Nanobody mutations against a RelE/ParE family toxin

The target, a type II toxin-antitoxin system RelE/ParE family toxin from Verrucomicrobiota: MDRRLVWTEKASGDIEATVRYIARRDPGAAARMGLGIYDRAQILLTQPEAGTILDEQRDGGWRKLIFRRWKIVYAIRGDAVIVGRVWPAAMGEADMQTPL

The starting binder, a nanobody numbered sequentially along its chain: EVQLVESGGGLVQAGGSLRLFCAASGFDVGDYAIAWLRQAPGKRREWVALIFFFKLTVYADSVKDRFTISRDNAKNTVSLQMNSLKPEDTAIYFCARSGAGGFKLWGQGTQVTVSS

Predicted complex (target, then binder):
């Protein structure tokens, strides 16, 4: 009954890369950014359709939820919300052709 | 009832080691980011170490390479191994769970005193 938030290896790696990059100069800012991304994604446990549809023509039903300069890219699968990628909002469309 | 309880503090000589423990009840530590913070007398509480649910850890520059945060999901605890302790590490140490807008759930704290 409870919805689960699942982070793929790709999504976890995206956050890790971001946090490590920032932490080289400002560990406090890195911690705040990583926590913010995680905290923003928690809204999906109660509002899984809060993000906008990323590609309406894709069968996967991917959505994006914006946090600051980041896109949290996710899909709803049964009782799980699967976060597939996290990357800069100014970046082009994610490569969703690679399997999660 | 959701709570965090710190333990393991004490008096230690400079250069020594201590391990702190943070026991959680009412929630699983594996589902949250858990941090250790500290507050020295007359100073603001400062962040020292953080562990994310996906195992990534981040440390403040002042403790990097000396402190190690870890999590034991079976015991529902988070610990802080503190090595090469300095008098500047003297503080009350708190563990905290992430929440909206920062760290909202805190323990009572455990005193660490490092003497010369």
């Amino acid at each position: 009954m409870d919805r689960r938030l699942v982070w793929t290896e790709k999504a976890s790696g995206d956050i890790e890369a971001t946090v490590r990059y920032i932490a080289r100069r400002d560990p406090g800012a890195a911690a705040r950014m990583g926590l913010g991304i995680y905290d923003r994604a928690q809204i999906l446990l109660t509002q899984p359709e809060a993000g906008t549809i990323l590609d309406e023509q894709r069968d996967g039903g991917w959505r994006k939820l914006i946090f600051r300069r980041w896109k949290i890219v996710y899909a709803i699968r049964g009782d799980a919300v699967i976060v597939g990628r996290v990357w800069p909002a100014a970046m082009g469309e994610a490569d969703m052709q690679t399997p999660l | 009832e959701v709570q965090l309880v710190e333990s393991g503090g004490g008096l230690v000589q400079a250069g020594g080691s201590l391990r702190l423990f943070c026991a959680a009840s009412g929630f699983d530590v594996g589902d949250y980011a858990i941090a250790w913070l500290r507050q020295a007398p007359g100073k603001r509480r400062e962040w020292v170490a953080l562990i994310f649910f996906f195992k990534l850890t981040v440390y403040a520059d002042s403790v990097k390479d000396r402190f190690t945060i870890s999590r034991d999901n079976a015991k529902n605890t988070v610990s802080l191994q503190m090595n090469s302790l300095k008098p500047e590490d003297t503080a009350i140490y708190f563990c905290a769970r992430s929440g909206a807008g920062g760290f909202k759930l805190w323990g009572q704290g455990t005193q660490v005193t490092v003497s010369s």

All structures and binding outcomes described here come from computation, and none has been measured.

What does S98V do in the binder's CDR3 loop, where Ser98 only grazes the target's Leu35 and Tyr38?

Prediction: Modelled affinity falls, and the starting design remains the incumbent, the best design so far. The variant has no reliable placement on the target, so contacts cannot explain the cost of exchanging a small polar side chain for a branched nonpolar one.

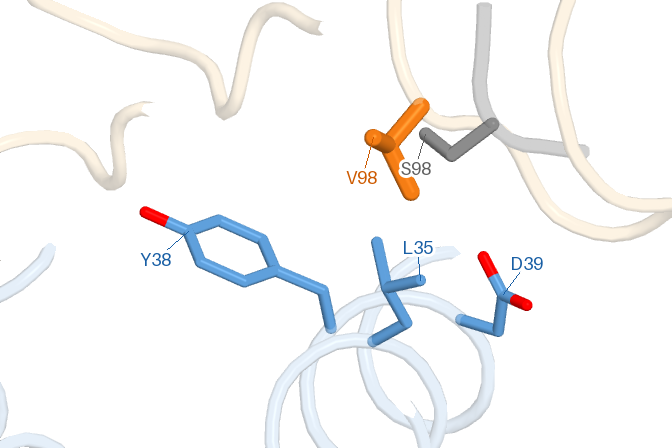
S98V near target Leu35, Tyr38 and Asp39, with the old side chain gray, the new one orange and the target's residues blue. The close-ups each come from a single predicted structure, whose polar contacts are dashed; a bond that most other predictions lack is treated as absent in the text.

How do D31N, L50Q, F53V and G99A fare together? The binder's Asp31 has a backbone hydrogen bond with target Tyr38. Its Leu50 rests on target Ala31 and Leu35, its Phe53 on target Trp7 and Tyr38, and its Gly99 brushes target Asp39.

Prediction: The set is expected to diminish binding and is dropped. No dependable structure emerges. Making position 50 polar and shrinking position 53 may weaken hydrophobic packing, but neither mutation is tested alone.

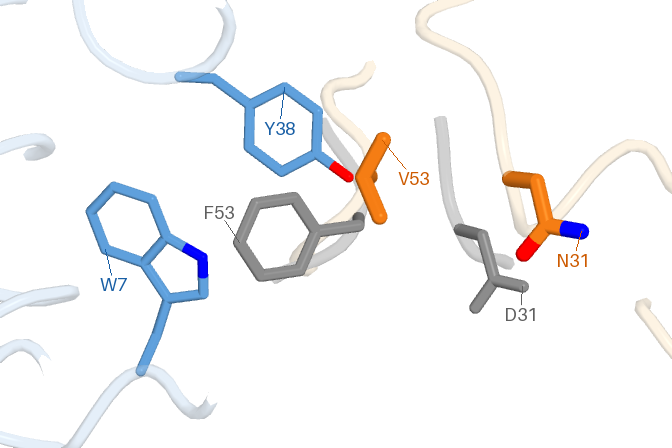
F53V and D31N beside the target's Trp7 and Tyr38.

What follows from Y32L with F52Y? The binder's Tyr32, in CDR1, lightly contacts target Tyr38, while its Phe52, in CDR2, lies against Gly34 and Leu35 of a target helix.

Prediction: Computed affinity falls, so the incumbent stays. The new contacts are uncertain. Glycine lets a ring approach a helix closely, and tyrosine's added hydroxyl may be hard to accommodate there, though Y32L could also be responsible.

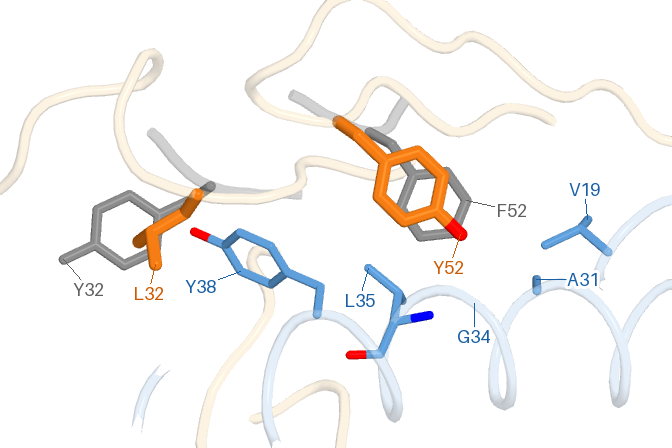
F52Y and Y32L with target Val19, Ala31, Gly34, Leu35 and Tyr38.

What happens when F52L and F53M join S98D and G99S? The binder's Phe52 covers target Gly34 and Leu35, and its Phe53 meets target Trp7 and Tyr38. In CDR3, Ser98 skims target Leu35 and Tyr38, and Gly99 skims target Asp39.

Prediction: Expected affinity falls steeply, and nothing is kept. The complex cannot be modelled with confidence. Removing both rings and putting a negative charge near a hydrophobic surface are each plausible causes.

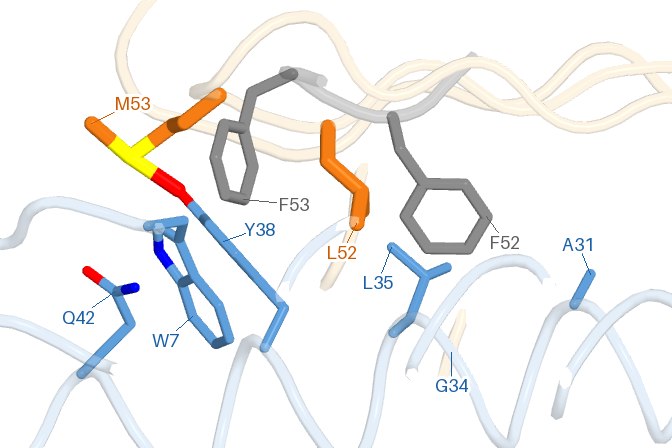
F52L and F53M among target Trp7, Gly34, Leu35 and Tyr38.

How does the binder respond to Y32I, L50V, F52K and F53I? Its Tyr32 grazes target Tyr38. In CDR2, Leu50 contacts target Ala31 and Leu35, Phe52 target Gly34 and Leu35, and Phe53 target Trp7 and Tyr38.

Prediction: These mutations are predicted to diminish binding, leaving the incumbent in place. Without a trustworthy structure, one can only suspect the cost of burying lysine's charge, or gaps left by the smaller side chains.

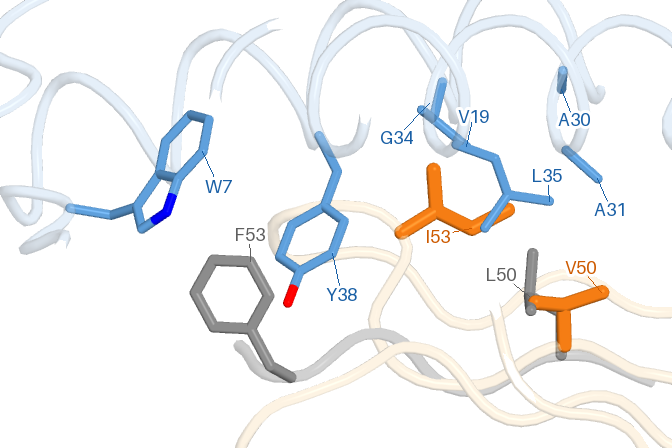
F53I and L50V laid onto the earlier pose, near target Trp7, Ala31, Leu35 and Tyr38.

What comes of L50W with F53H? Binder Leu50 sits against target Ala31 and Leu35, and binder Phe53 against target Trp7 and Tyr38.

Prediction: Modelled affinity falls and the pair is set aside. The variant's position on the target is unresolved. Tryptophan may be too bulky for leucine's space, or histidine too polar for its aromatic neighbours.

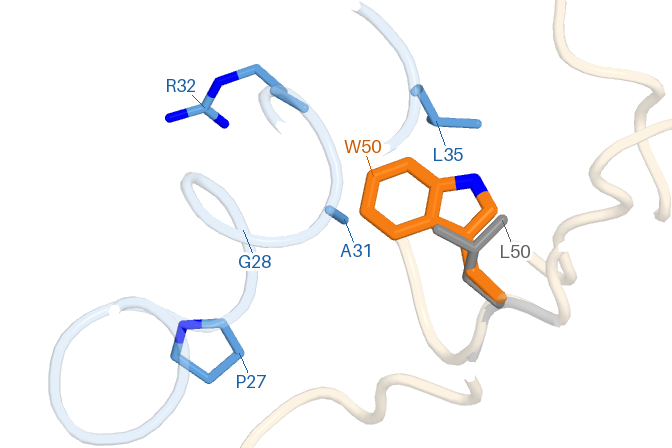
L50W laid onto the earlier pose, with target Pro27, Gly28, Ala31, Arg32 and Leu35.

What does F52W do by itself, where the binder's Phe52 lies over target Gly34 and Leu35?

Prediction: It is expected to diminish binding greatly, so Phe52 stays. No reliable contacts are available, but the loss belongs to this position alone. A snug site with no room for a larger ring is a reasonable inference, and the earlier sets containing tyrosine, leucine or lysine here are consistent with a preference for phenylalanine.

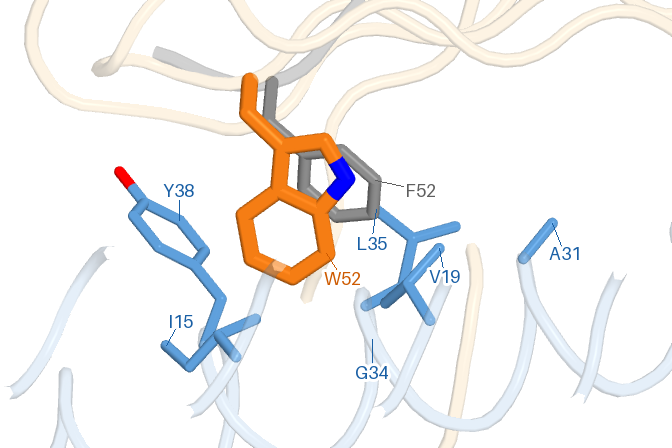
F52W amid the target's Ile15, Val19, Ala31, Gly34, Leu35 and Tyr38.

What is the effect of A33P, F53L, L56V and G101R? The binder's Ala33 brushes target Leu35, and its Gly101 brushes target Asp39. Its Phe53 leans on target Trp7 and Tyr38, and its Leu56 on target Glu16 and Val19.

Prediction: Computed affinity rises, and this variant becomes the incumbent. Binder Pro33 now packs against target Leu35 and Tyr38. The binder's Leu53 and Val56 keep their predecessors' partners, its Arg101 only grazes target Asp39, and its Phe54 loses target Ile15. Proline may help by filling space and stiffening CDR1, but the credit belongs to the set as a whole.

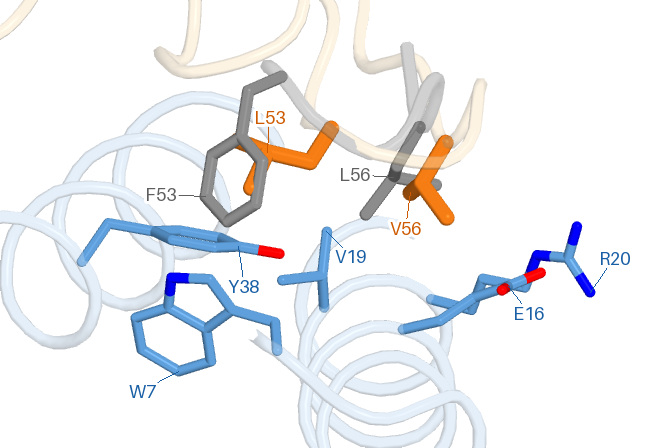
L56V and F53L with target Trp7, Glu16, Val19, Arg20 and Tyr38.

Where do Y32N, P33D, V58L and Y59H lead? Binder Tyr32 now has no stable target contact, while binder Pro33 rests on target Leu35 and Tyr38. The binder's Val58 presses on target Pro27, which its Tyr59 just reaches.

Prediction: A large fall in predicted affinity leaves the incumbent unchanged. No convincing pose is found. Aspartate at position 33 is a likely contributor, since it puts charge where proline makes nonpolar contact, but the other mutations may share the cost.

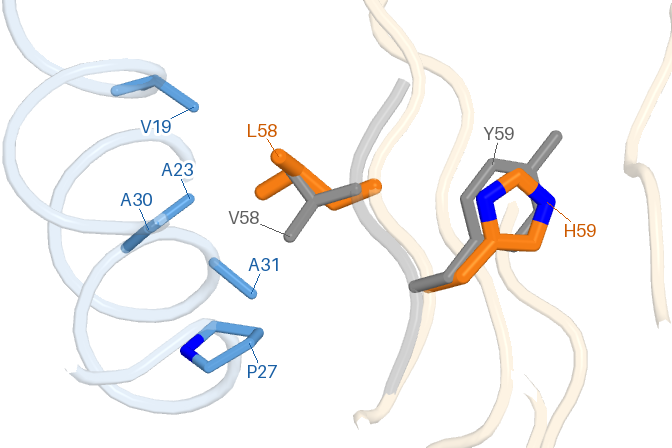
V58L and Y59H near target Val19, Ala23, Pro27, Ala30 and Ala31.

How does V56N play out, given that the binder's Val56 lies against target Glu16 and Val19?

Prediction: It is computed to diminish binding, and valine stays. Binder Asn56 touches target Glu16 and hydrogen bonds to it, but loses target Val19. Elsewhere, binder Phe54 gains target Thr8 and Glu9, and binder Val58 picks up target Val19. The added contacts do not explain the decline; perhaps the new bond fails to repay the cost of stripping water from the amide.

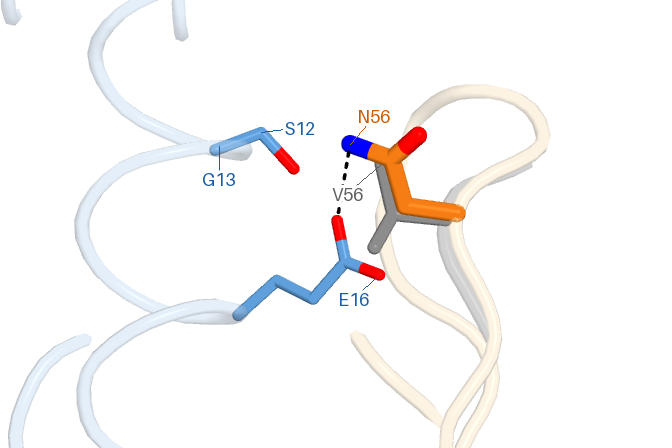
V56N by target Ser12, Gly13 and Glu16, with the old binder laid onto the new pose.

What results from F54L, where the binder's Phe54 contacts target Trp7 and Ser12?

Prediction: Modelled affinity rises sharply, giving a new incumbent. Binder Leu54 settles along Glu9, Ser12 and Glu16 of a target helix, and the binder's Leu53, Leu54 and Lys55 form backbone hydrogen bonds with that glutamate. Binder Phe52 also gains contact with target Glu16 while losing target Leu35. The smaller side chain probably lets CDR2 seat itself against this helix, so a single mutation improves the fit of its neighbours too.

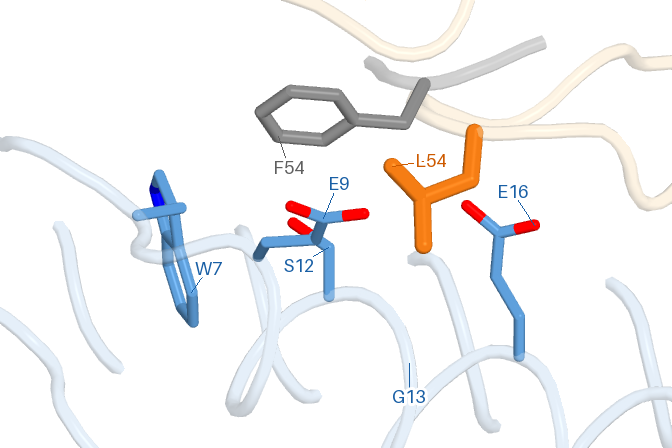
F54L alongside target Trp7, Glu9, Ser12, Gly13 and Glu16.

What difference does L54I make? Binder Leu54 lies along target Glu9, Ser12 and Glu16, with a backbone hydrogen bond to Glu16.

Prediction: The swap is expected to diminish binding severely, so leucine is retained. Binder Ile54 still touches target Ser12 and Glu16, but loses target Glu9 and the hydrogen bond. Isoleucine matches leucine in size yet branches closer to the backbone, which suggests that shape matters here beyond hydrophobicity.

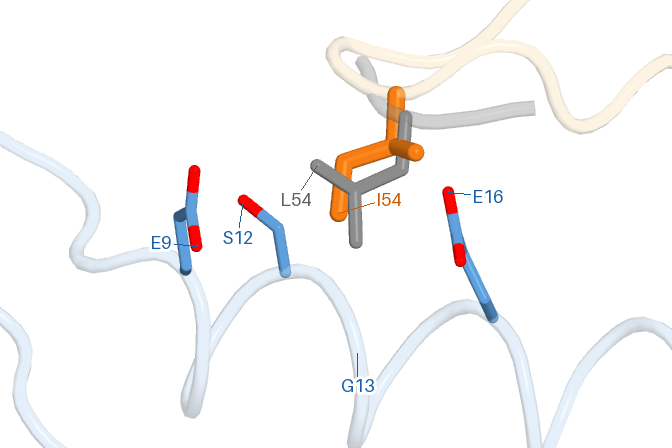
L54I next to the target's Glu9, Ser12, Gly13 and Glu16.

What do L54T, K55R, S98H and F103M do in combination? Binder Leu54 contacts target Glu9, Ser12 and Glu16. Both it and binder Lys55 have backbone hydrogen bonds with that glutamate, and the lysine sits near target Arg20. The binder's Ser98 grazes target Leu35, on which its Phe103 rests.

Prediction: Computed affinity falls a long way, and the set is discarded. The pose shifts: binder Thr54 meets target Trp7 and Ser12, binder Arg55 has no lasting contact, and binder Phe52 trades target Glu16, Val19 and Tyr38 for Leu35. Binder Met103 keeps target Leu35, while binder His98 packs against target Leu35, Tyr38 and Asp39 and hydrogen bonds to the aspartate. Such gains apparently cannot replace CDR2's hold on target Glu16.

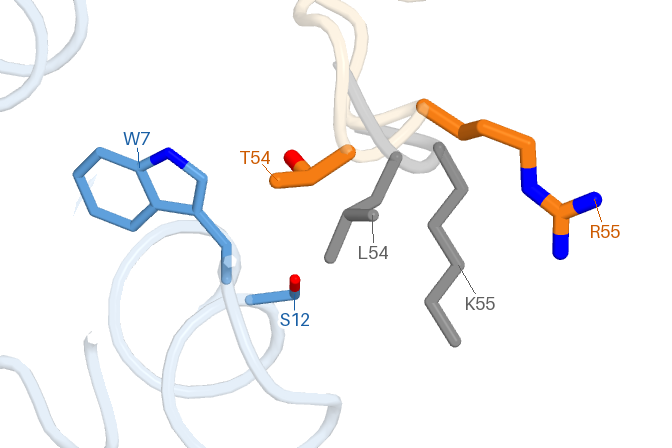
L54T and K55R by target Trp7 and Ser12, with the old binder laid onto the new pose.

How do K55G and K104P affect the design? Binder Lys55 has a backbone hydrogen bond with target Glu16 and lies near target Arg20, which is also positive. Binder Lys104 makes no consistent target contact.

Prediction: The pair is predicted to boost binding and is carried into the incumbent. Binder Gly55 preserves the hydrogen bond, binder Pro104 has no stable contact, and binder Val56 loses target Val19. Relief of charge repulsion is a plausible reason, as is glycine's backbone freedom, though an indirect contribution from K104P cannot be excluded.

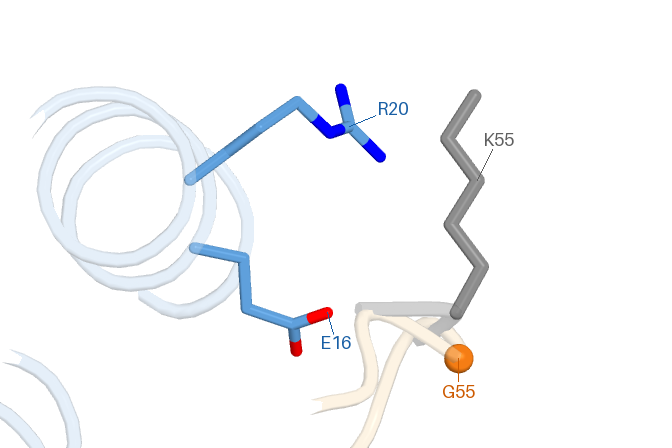
K55G with the target's Glu16 and Arg20.

What happens with P33G, L50D, G55F and G99L? Binder Pro33 meets target Leu35 and Tyr38, and binder Leu50 meets target Ala31 and Leu35. The binder's Gly55 bonds through its backbone to target Glu16, and its Gly99 skims target Asp39.

Prediction: Expected affinity falls heavily, and the incumbent stands. The structure is too uncertain to read. Removing proline's ring and placing aspartate against nonpolar residues could both undermine packing around target Leu35.

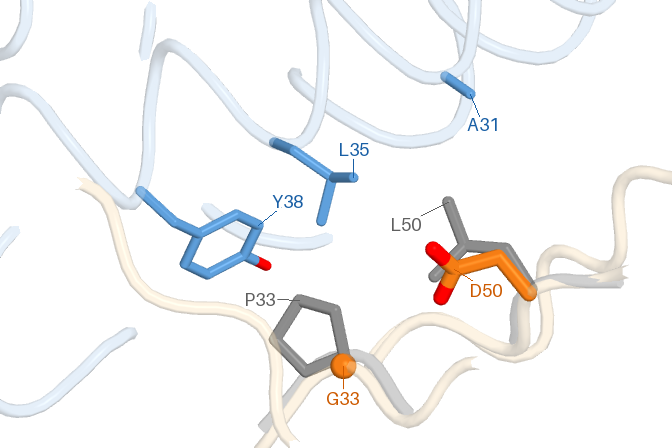
L50D and P33G laid onto the earlier pose, beside target Ala31, Leu35 and Tyr38.

What does S98V do on this background, paired with A100L? Binder Ser98 lightly touches target Leu35, and binder Ala100 rests against target Gln42.

Prediction: Modelled affinity is about the same, and neither mutation is adopted. Binder Val98 packs against target Leu35, while binder Leu100 only brushes target Gln42. The effects may cancel, or S98V may cost less here than in the starting design.

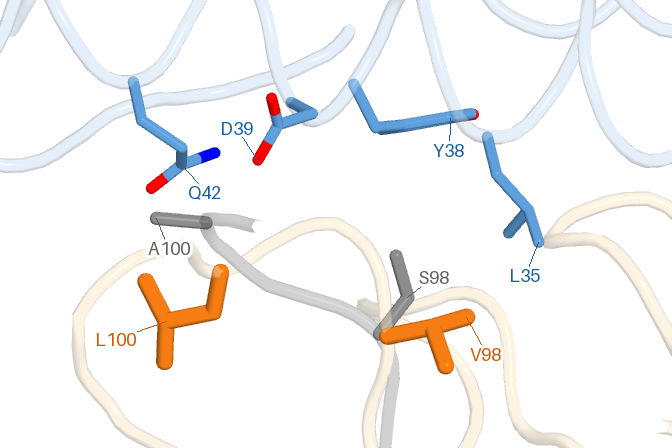
S98V and A100L near target Leu35, Tyr38, Asp39 and Gln42.

How does V29I fare in CDR1, where the binder's Val29 has no persistent target contact?

Prediction: Computed affinity is essentially unchanged, so valine stays. Binder Ile29 makes no persistent contact either, which probably explains why its extra carbon matters little.

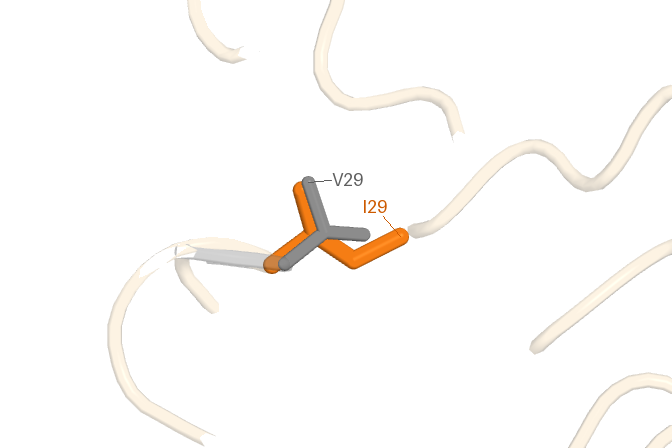
V29I, with no target residue close enough to be drawn.

The best design overall carries A33P, F53L, F54L, K55G, L56V, G101R and K104P. Its interface is confidently modelled, and its predicted affinity is far above that of the start.

Its sequence: EVQLVESGGGLVQAGGSLRLFCAASGFDVGDYPIAWLRQAPGKRREWVALIFLLGVTVYADSVKDRFTISRDNAKNTVSLQMNSLKPEDTAIYFCARSGARGFPLWGQGTQVTVSS

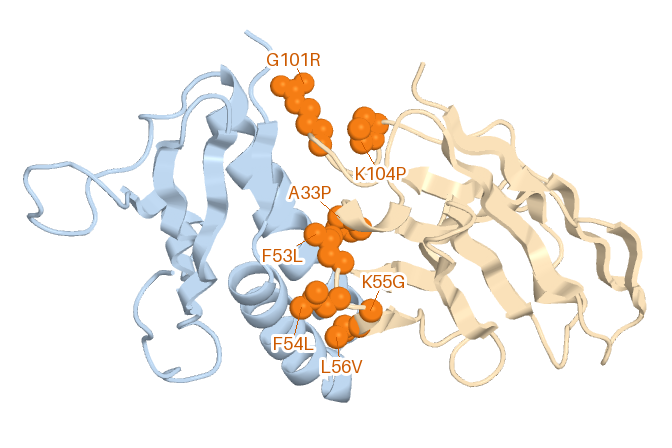
The whole final complex, with the target pale blue, the binder pale orange and side chains that differ from the start as orange spheres.

What does this target want from a binder? The predictions favor a CDR2 loop whose positions 53 to 56 make backbone hydrogen bonds with target Glu16. Leucine at binder position 54 is the clearest preference, far ahead of phenylalanine or isoleucine. Valine does better than asparagine at 56, while leucine at 53 and glycine at 55 are supported only as parts of combinations.

They also favor nonpolar cover along the target from Pro27 to Tyr38, supplied by the binder's Pro33, Trp47, Leu50, Phe52, Leu53, Val58 and Phe103. Binder Phe52 bridges both areas, touching target Glu16, Val19, Gly34 and Tyr38. In CDR3, Ala100 meets target Gln42, and Arg101 has a backbone hydrogen bond with target Asp39.

The predictions argue against tryptophan at binder position 52 and early branching at 54. Less certainly, because those mutations come in groups, they disfavor charged or polar side chains at 33, 50 and 52, and a positive charge at 55 beside target Arg20.